The site on the bacterial toxin Y4kP posed a problem of mixed chemistry. Its largely helical surface set acidic and basic side chains among leucines and small polar groups, so an antibody had to cover greasy patches without stranding charges away from water.

The target sequence was: MKLRWTKRALAEIDAIFAYVSTDSPTAAERLALLIETKVQSLLDHPNLGRPGRVDGTREFVVTGTPYILPYRVRNGRVEILAVLHASQQWPDQL

The starting antibody Fv was: VH: EVQLVESGGGLVQPGKSLKLSCEASGFDLEDYAMHWVRQAPGRGLESVAYISSNGRFIKYADAVKGRFTVSRDNAKNLLFLQMNILKSEDTAMYYCARFDGALKYWGQGTMVTVSS VL: DIQMTQSPSSLPASLGDRVTINCQASQDLIDELNWYQQKPGKAPKLLIYYTNKLDDGVPSRFSGSGSGRDSSFTISSLESEDIGSYYCQQGFPHPFTFGPGTKLEIK

Predicted structure:
Amino acid sequence: MKLRWTKRALAEIDAIFAYVSTDSPTAAERLALLIETKVQSLLDHPNLGRPGRVDGTREFVVTGTPYILPYRVRNGRVEILAVLHASQQWPDQL
Amino acid sequence: EVQLVESGGGLVQPGKSLKLSCEASGFDLEDYAMHWVRQAPGRGLESVAYISSNGRFIKYADAVKGRFTVSRDNAKNLLFLQMNILKSEDTAMYYCARFDGALKYWGQGTMVTVSS
Amino acid sequence: DIQMTQSPSSLPASLGDRVTINCQASQDLIDELNWYQQKPGKAPKLLIYYTNKLDDGVPSRFSGSGSGRDSSFTISSLESEDIGSYYCQQGFPHPFTFGPGTKLEIK
């Protein structure tokens, strides 16, 4: 199974890392490592997330954080579509 | 099929160095974080090192920090463990393992014996 | 680092018994707790991930549960091929921490 991050997902994780790093570089590193760790689980267990609100997607809750990873599985790839905060309004499309 | 093969173990004297290799086949190493785990004879499992898929994040167990270095060559599907200033407590079977949310795929291990 | 304990350290049991192994962490875990079986002379085998999820091909007689610091692993009806050592393992933060292991033996 191959991993792909969309341009949107990369921009969102970079923004989160920059925001958290302002207060604590250590907390930013821990968060980035936790997100990467959770994404690795999807490579062997692509159905681990719940069915997504957008058709054809799934949602992986990053336990211990307020973040959710909408993703899809196609053509032997796990595609991370976004990195969203649970308090955000859900986007119309991913 | 997924396979991991460790090599480079052997008998060494305390204070010396040894470099272990792990060759991955049946998958692209670049997609996966990797671990080194060791087991002293008759003892339990002990984590040694973690390296993320692109090498950006590296973590070590306290017992080996400052002495061991994990690295990877994704183009060659190779993982390495450089072990410096070896101690008798480092005597163990050394496994490499692929991370898939857990340690699902393991090699058969390579034995390292540190003895005078 | 997170400290992991397991009980019992040695567990003699009879075929068909319900077997439970307990695992405790020094602090609350996220949901990252895994269980491994190890046969003598072999590499460990993953059985349970994320506390209670069976890995592919693992028989349904194996199960896991837990929350916070406390987790358990159960074999509903012991079979002869279940002999070996069992390890719990916290899966975050890195590096992972294993419990000391439980040796399961047929009496």

All structures and binding outcomes described here were computed, and none was measured. Antibody residues carry the prefix HC or LC for the heavy or light chain, while residues without a prefix belong to the target. Numbering is sequential along each chain.

In the first step, LC D31N deserved a look because it impaired predicted binding relative to the starting design. The aspartate in CDR-L1 had formed a salt bridge with K38 and had both hydrogen-bonded to and rested against T63. Asparagine, similar in shape but neutral, kept no stable contact, suggesting that the charge had held this side chain in place. The starting design remained the current lead.

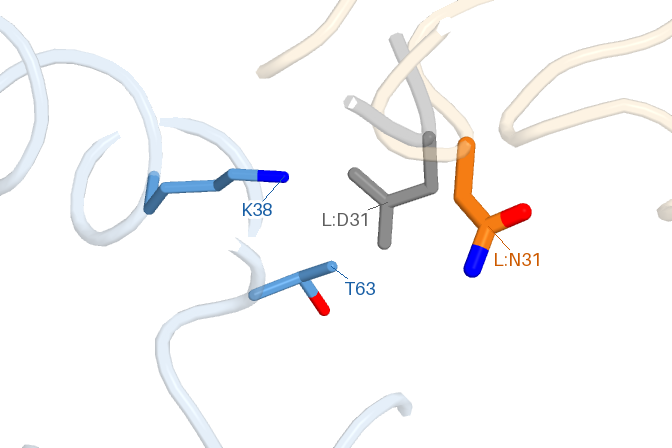
LC D31N is shown with target K38 and T63, with the old side chain in gray, the new one in orange and target residues in blue. The close-ups each come from a single predicted structure, whose polar contacts are dashed; the text counts only contacts that most of the models share.

Binding under LC I30S was predicted to be impaired. This CDR-L1 isoleucine had lain against L34 and T63, whereas the smaller, polar serine only grazed T63. Lost nonpolar contact was the likely cost, and the mutation was dropped.

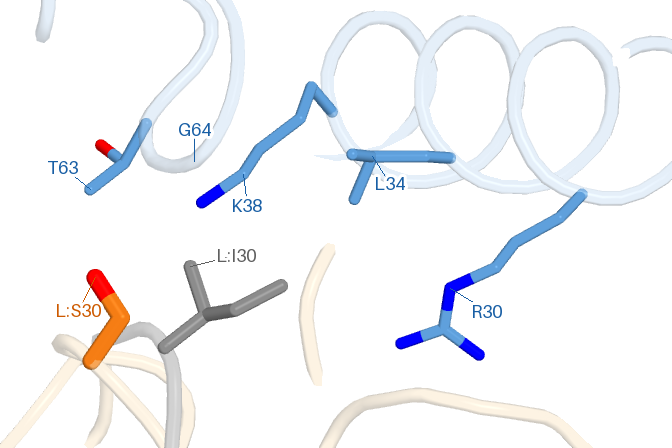
LC I30S is shown with target R30, L34, K38, T63 and G64.

Incorporating LC Y49R+F92Y greatly reduced predicted affinity. The framework arginine kept the old tyrosine's contact with H45, adding a hydrogen bond to it and a salt bridge with D44. In CDR-L3, phenylalanine had covered R30, L33, L34 and T37, but tyrosine packed against only L34 and hydrogen-bonded to the R30 backbone. LC D31 also lost its hold on K38 and T63. The new polar bonds apparently did not repay these losses, and the pair was discarded with neither mutation isolated as the cause.

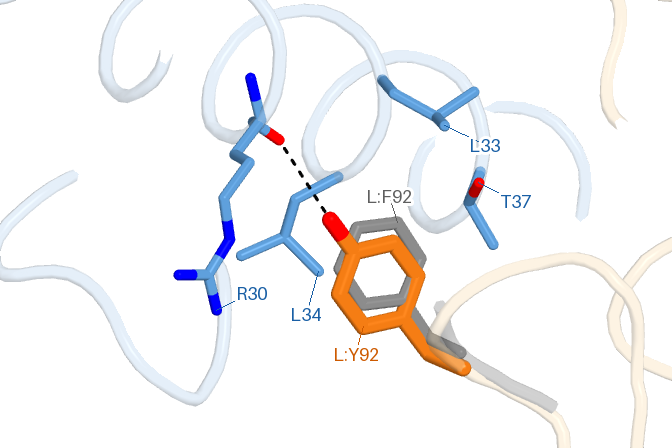
LC F92Y is shown with target R30, L33, L34 and T37.

Relative to the current lead, HC Y32A + LC H94L seemed to strongly disfavor complex formation in the model. The CDR-H1 tyrosine had hydrogen-bonded to the M1 backbone and leaned on L43, while the CDR-L3 histidine had hydrogen-bonded to T37. Neither new side chain could make such bonds, but no reliable bound structure emerged to show which loss mattered. Both mutations were rejected.

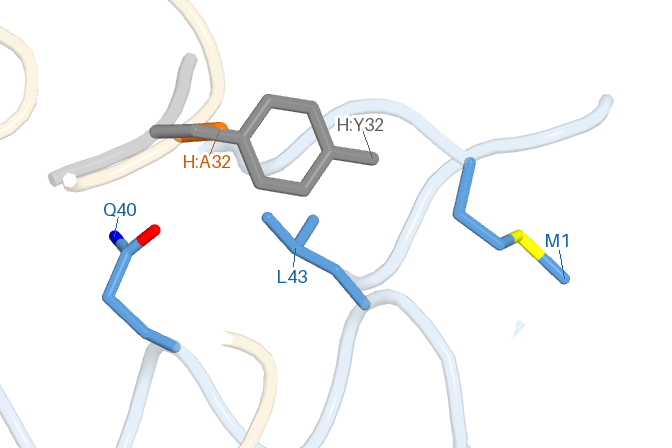
HC Y32A is shown with target M1, Q40 and L43.

HC D31N merited attention because it weakened modelled binding. In CDR-H1, asparagine preserved the packing against K2 and the backbone hydrogen bond to Q40, but gave up the salt bridge with K2. HC E30 lost its own bridge to that lysine, and LC Y50 stopped packing against S41. Since the shape hardly changed, the negative charge probably mattered, and the aspartate stayed.

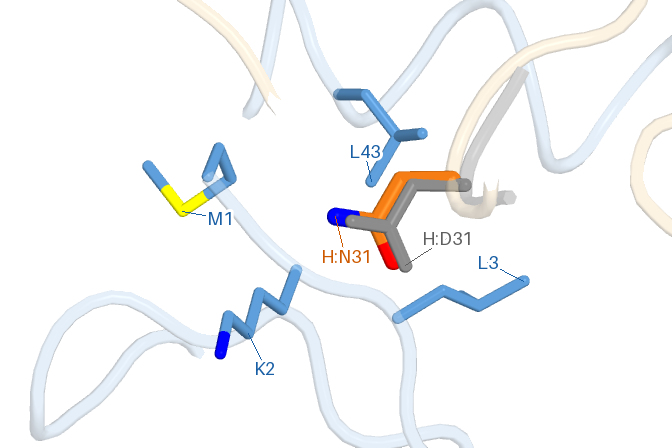
HC D31N is shown with target M1, K2, L3 and L43.

Predicted binding under HC F57K+K59Y was severely impaired. In CDR-H2, the phenylalanine had spread over A32, L33 and E36, and the lysine had paired with E29. The variant could not be placed on the target with confidence, so blaming the lost aromatic surface or the lost charge pair would be conjecture. The current lead was unchanged.

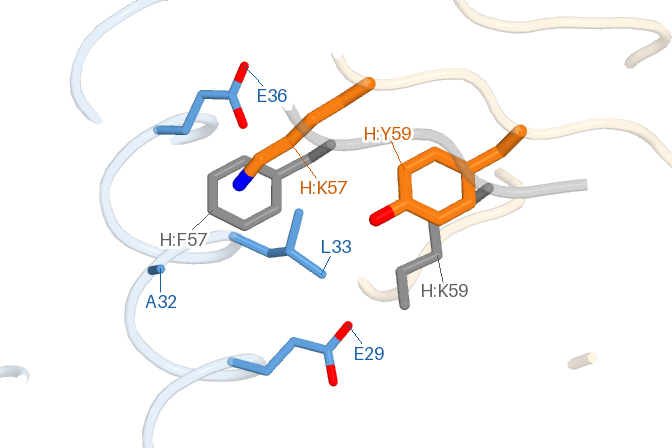
HC F57K+K59Y is shown with target E29, A32, L33 and E36.

Incorporating HC D31G + LC E32P sharply lowered computed affinity. Each mutation removed an acid that had been paired with a target lysine, K2 for CDR-H1 and K38 for CDR-L1. Glycine and proline may also have disturbed the loops, one loosening the backbone and the other constraining it. No dependable complex was available to separate these effects, and the pair was set aside.

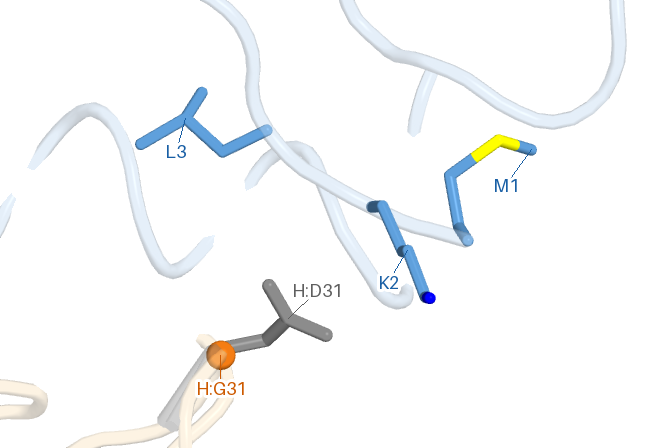
HC D31G is shown with target M1, K2 and L3.

Against the current lead, HC D31Q+D100Y appeared to disfavor the predicted complex. Glutamine kept the K2 packing and the backbone bond to Q40 and added a hydrogen bond to the L3 backbone, but the salt bridges from HC D31 and HC E30 to K2 vanished. In CDR-H3, tyrosine still touched D44 while removing a close approach of like charges. Any relief there was plausibly outweighed by the charge lost beside K2, echoing HC D31N. Neither mutation was kept.

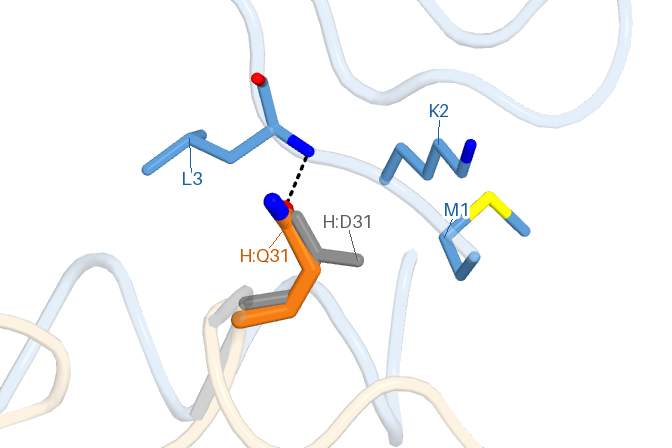
HC D31Q is shown with target M1, K2 and L3.

HC G101S + LC F92L was worth examining because it greatly impaired predicted binding. The CDR-H3 glycine had only brushed Q40 and S41, whereas the CDR-L3 phenylalanine had lain along the helix from R30 to T37. The model gave no trustworthy arrangement for the variant, which was dropped. Both replacements of LC F92 had now fared badly, hinting that the plain aromatic ring mattered, though each had come with a second mutation.

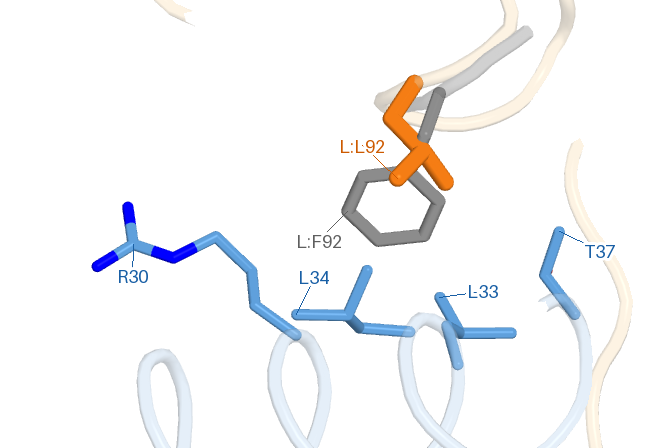
LC F92L is shown with target R30, L33, L34 and T37.

Binding under HC F99G was predicted to improve. The CDR-H3 phenylalanine had pressed against T37 and Q40, and glycine merely skimmed D44, but its neighbors rearranged. HC D100 left the like-charged D44 and settled against T37 and Q40, while HC R98 replaced HC K104 as the salt-bridge partner of D44. Removing the ring probably let the loop escape an electrostatic repulsion, an example of a mutation acting through the residues around it. This variant became the current lead.

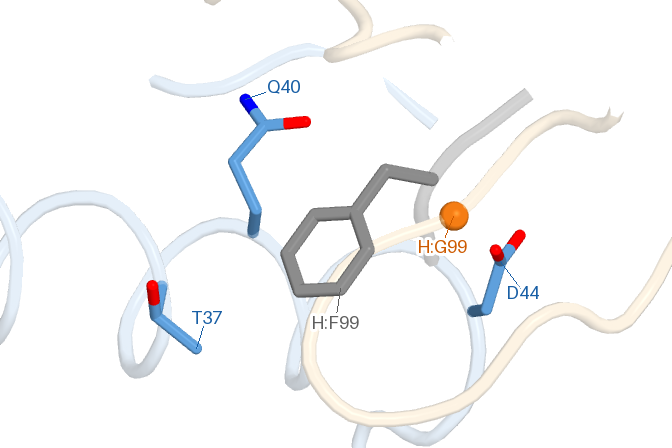
HC F99G is shown with target T37, Q40 and D44.

Incorporating LC N52S did not appreciably alter expected affinity. Neither residue at this CDR-L2 position engaged the target consistently. A backbone hydrogen bond from HC D100 to S41 disappeared at no evident cost, and the mutation was not carried forward.

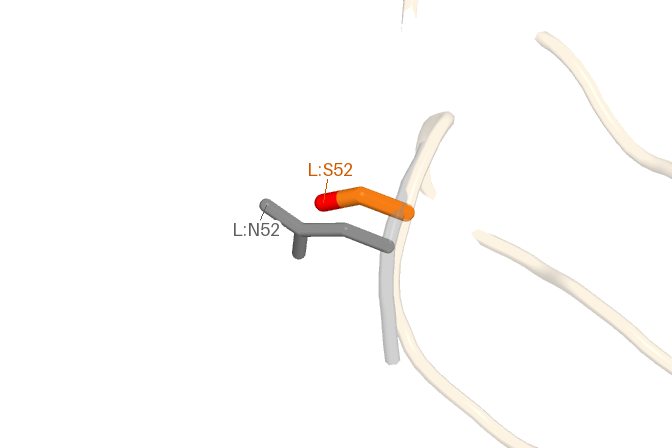
LC N52S is shown with no target residue near enough to draw.

Relative to the current lead, HC S53H+D100S seemed to favor complex formation in the model. In CDR-H2, serine had scarcely reached E36 and Q40, whereas the longer histidine hydrogen-bonded to E36. In CDR-H3, aspartate had packed against T37 and Q40, and serine instead bonded to the T37 backbone and nestled against Q40 and S41. The backbone bond to S41 passed from HC position 100 to HC G101, LC H94 traded packing for a hydrogen bond at T37, and HC D31 lost its backbone bond to Q40. A small neutral residue may have suited this uncharged patch, but either mutation could have supplied the gain. Both joined the current lead.

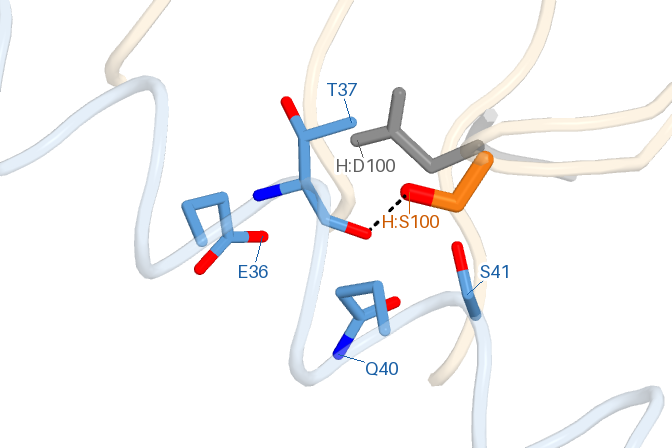
HC D100S is shown with target E36, T37, Q40 and S41.

LC I30S was worth a second look because, in this background, it left predicted binding about the same. Isoleucine now touched only T63, a contact that serine maintained. LC Y50 gained a hydrogen bond to T63, while LC D31 lost its contacts with K38 and T63. The earlier penalty may have depended on the L34 contact, which was no longer there to lose. The current lead retained isoleucine.

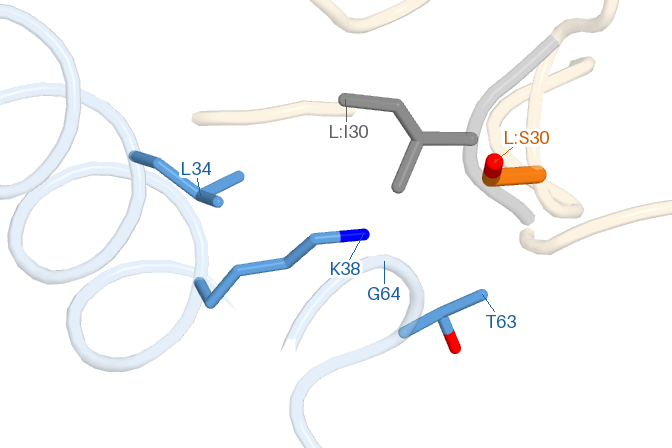
LC I30S is shown with target L34, K38, T63 and G64.

Modelled binding under HC Y105R was preserved. The CDR-H3 tyrosine had made only glancing contact with D44, and arginine found no lasting partner despite its complementary charge. HC K104 gained a hydrogen bond to the D44 backbone without clear benefit, and the mutation was left out.

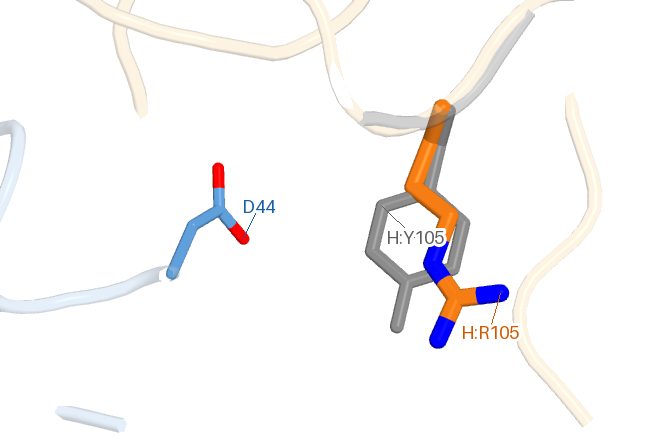
HC Y105R is shown with target D44.

Incorporating HC K59I+G101T boosted predicted affinity. In CDR-H3, threonine kept glycine's backbone bond to S41, added a side-chain hydrogen bond to it and packed against T37. In CDR-H2, the lysine had by now been resting on L33, which isoleucine hardly reached. New packing joined HC S52 to E36, HC F57 to E29 and LC F92 to K38, while HC Y50 left L33 and LC D31 lost its polar bonds to K38 and T63. Threonine's hydroxyl and methyl groups offered a plausible explanation, although this step did not separate the two mutations. Both were kept.

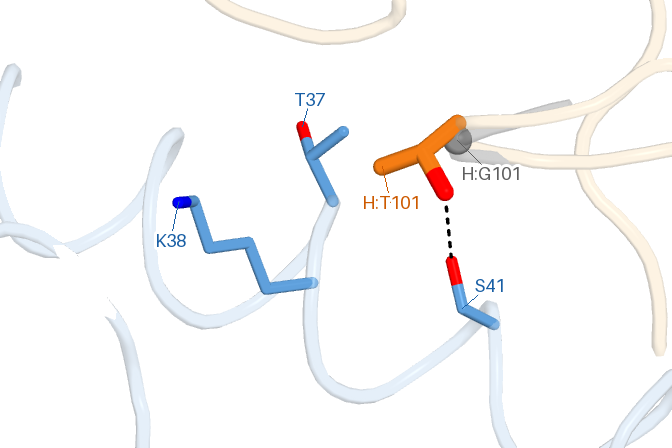
HC G101T is shown with target T37, K38 and S41.

The best design overall carried HC S53H+K59I+F99G+D100S+G101T and was predicted, with a confidently modelled interface, to bind far better than the start.

Its sequence was: VH: EVQLVESGGGLVQPGKSLKLSCEASGFDLEDYAMHWVRQAPGRGLESVAYISHNGRFIIYADAVKGRFTVSRDNAKNLLFLQMNILKSEDTAMYYCARGSTALKYWGQGTMVTVSS VL: DIQMTQSPSSLPASLGDRVTINCQASQDLIDELNWYQQKPGKAPKLLIYYTNKLDDGVPSRFSGSGSGRDSSFTISSLESEDIGSYYCQQGFPHPFTFGPGTKLEIK

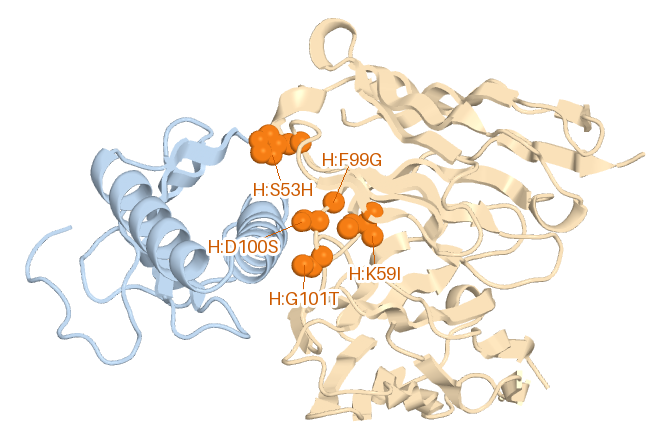
The final complex is shown with the target in pale blue, the antibody in pale orange and the mutated side chains as orange spheres.

Taken together, the predictions favored acids facing the target's lysines, with HC D28, HC E30 and HC D31 around K2 and LC E32 beside K38. The evidence was clearest for HC D31, whereas LC D31 and LC I30 mattered early but appeared less important later. The predictions also favored keeping aromatic side chains at HC Y32 near M1 and L43, HC F57 over A32 and L33, and LC F92 over L34 and T37, although these were only ever changed in pairs.

At the center of the site, the preferred CDR-H3 was compact and neutral, with glycine, serine and threonine at HC positions 99 to 101 bringing the loop against T37, Q40 and S41. HC R98 paired with D44, and HC H53 and LC H94 offered hydrogen bonds to E36 and T37, respectively. The models argued against neutralizing the acid beside K2, keeping a bulky CDR-H3 that held an aspartate near D44, and trading broad packing on the helix for scattered polar bonds.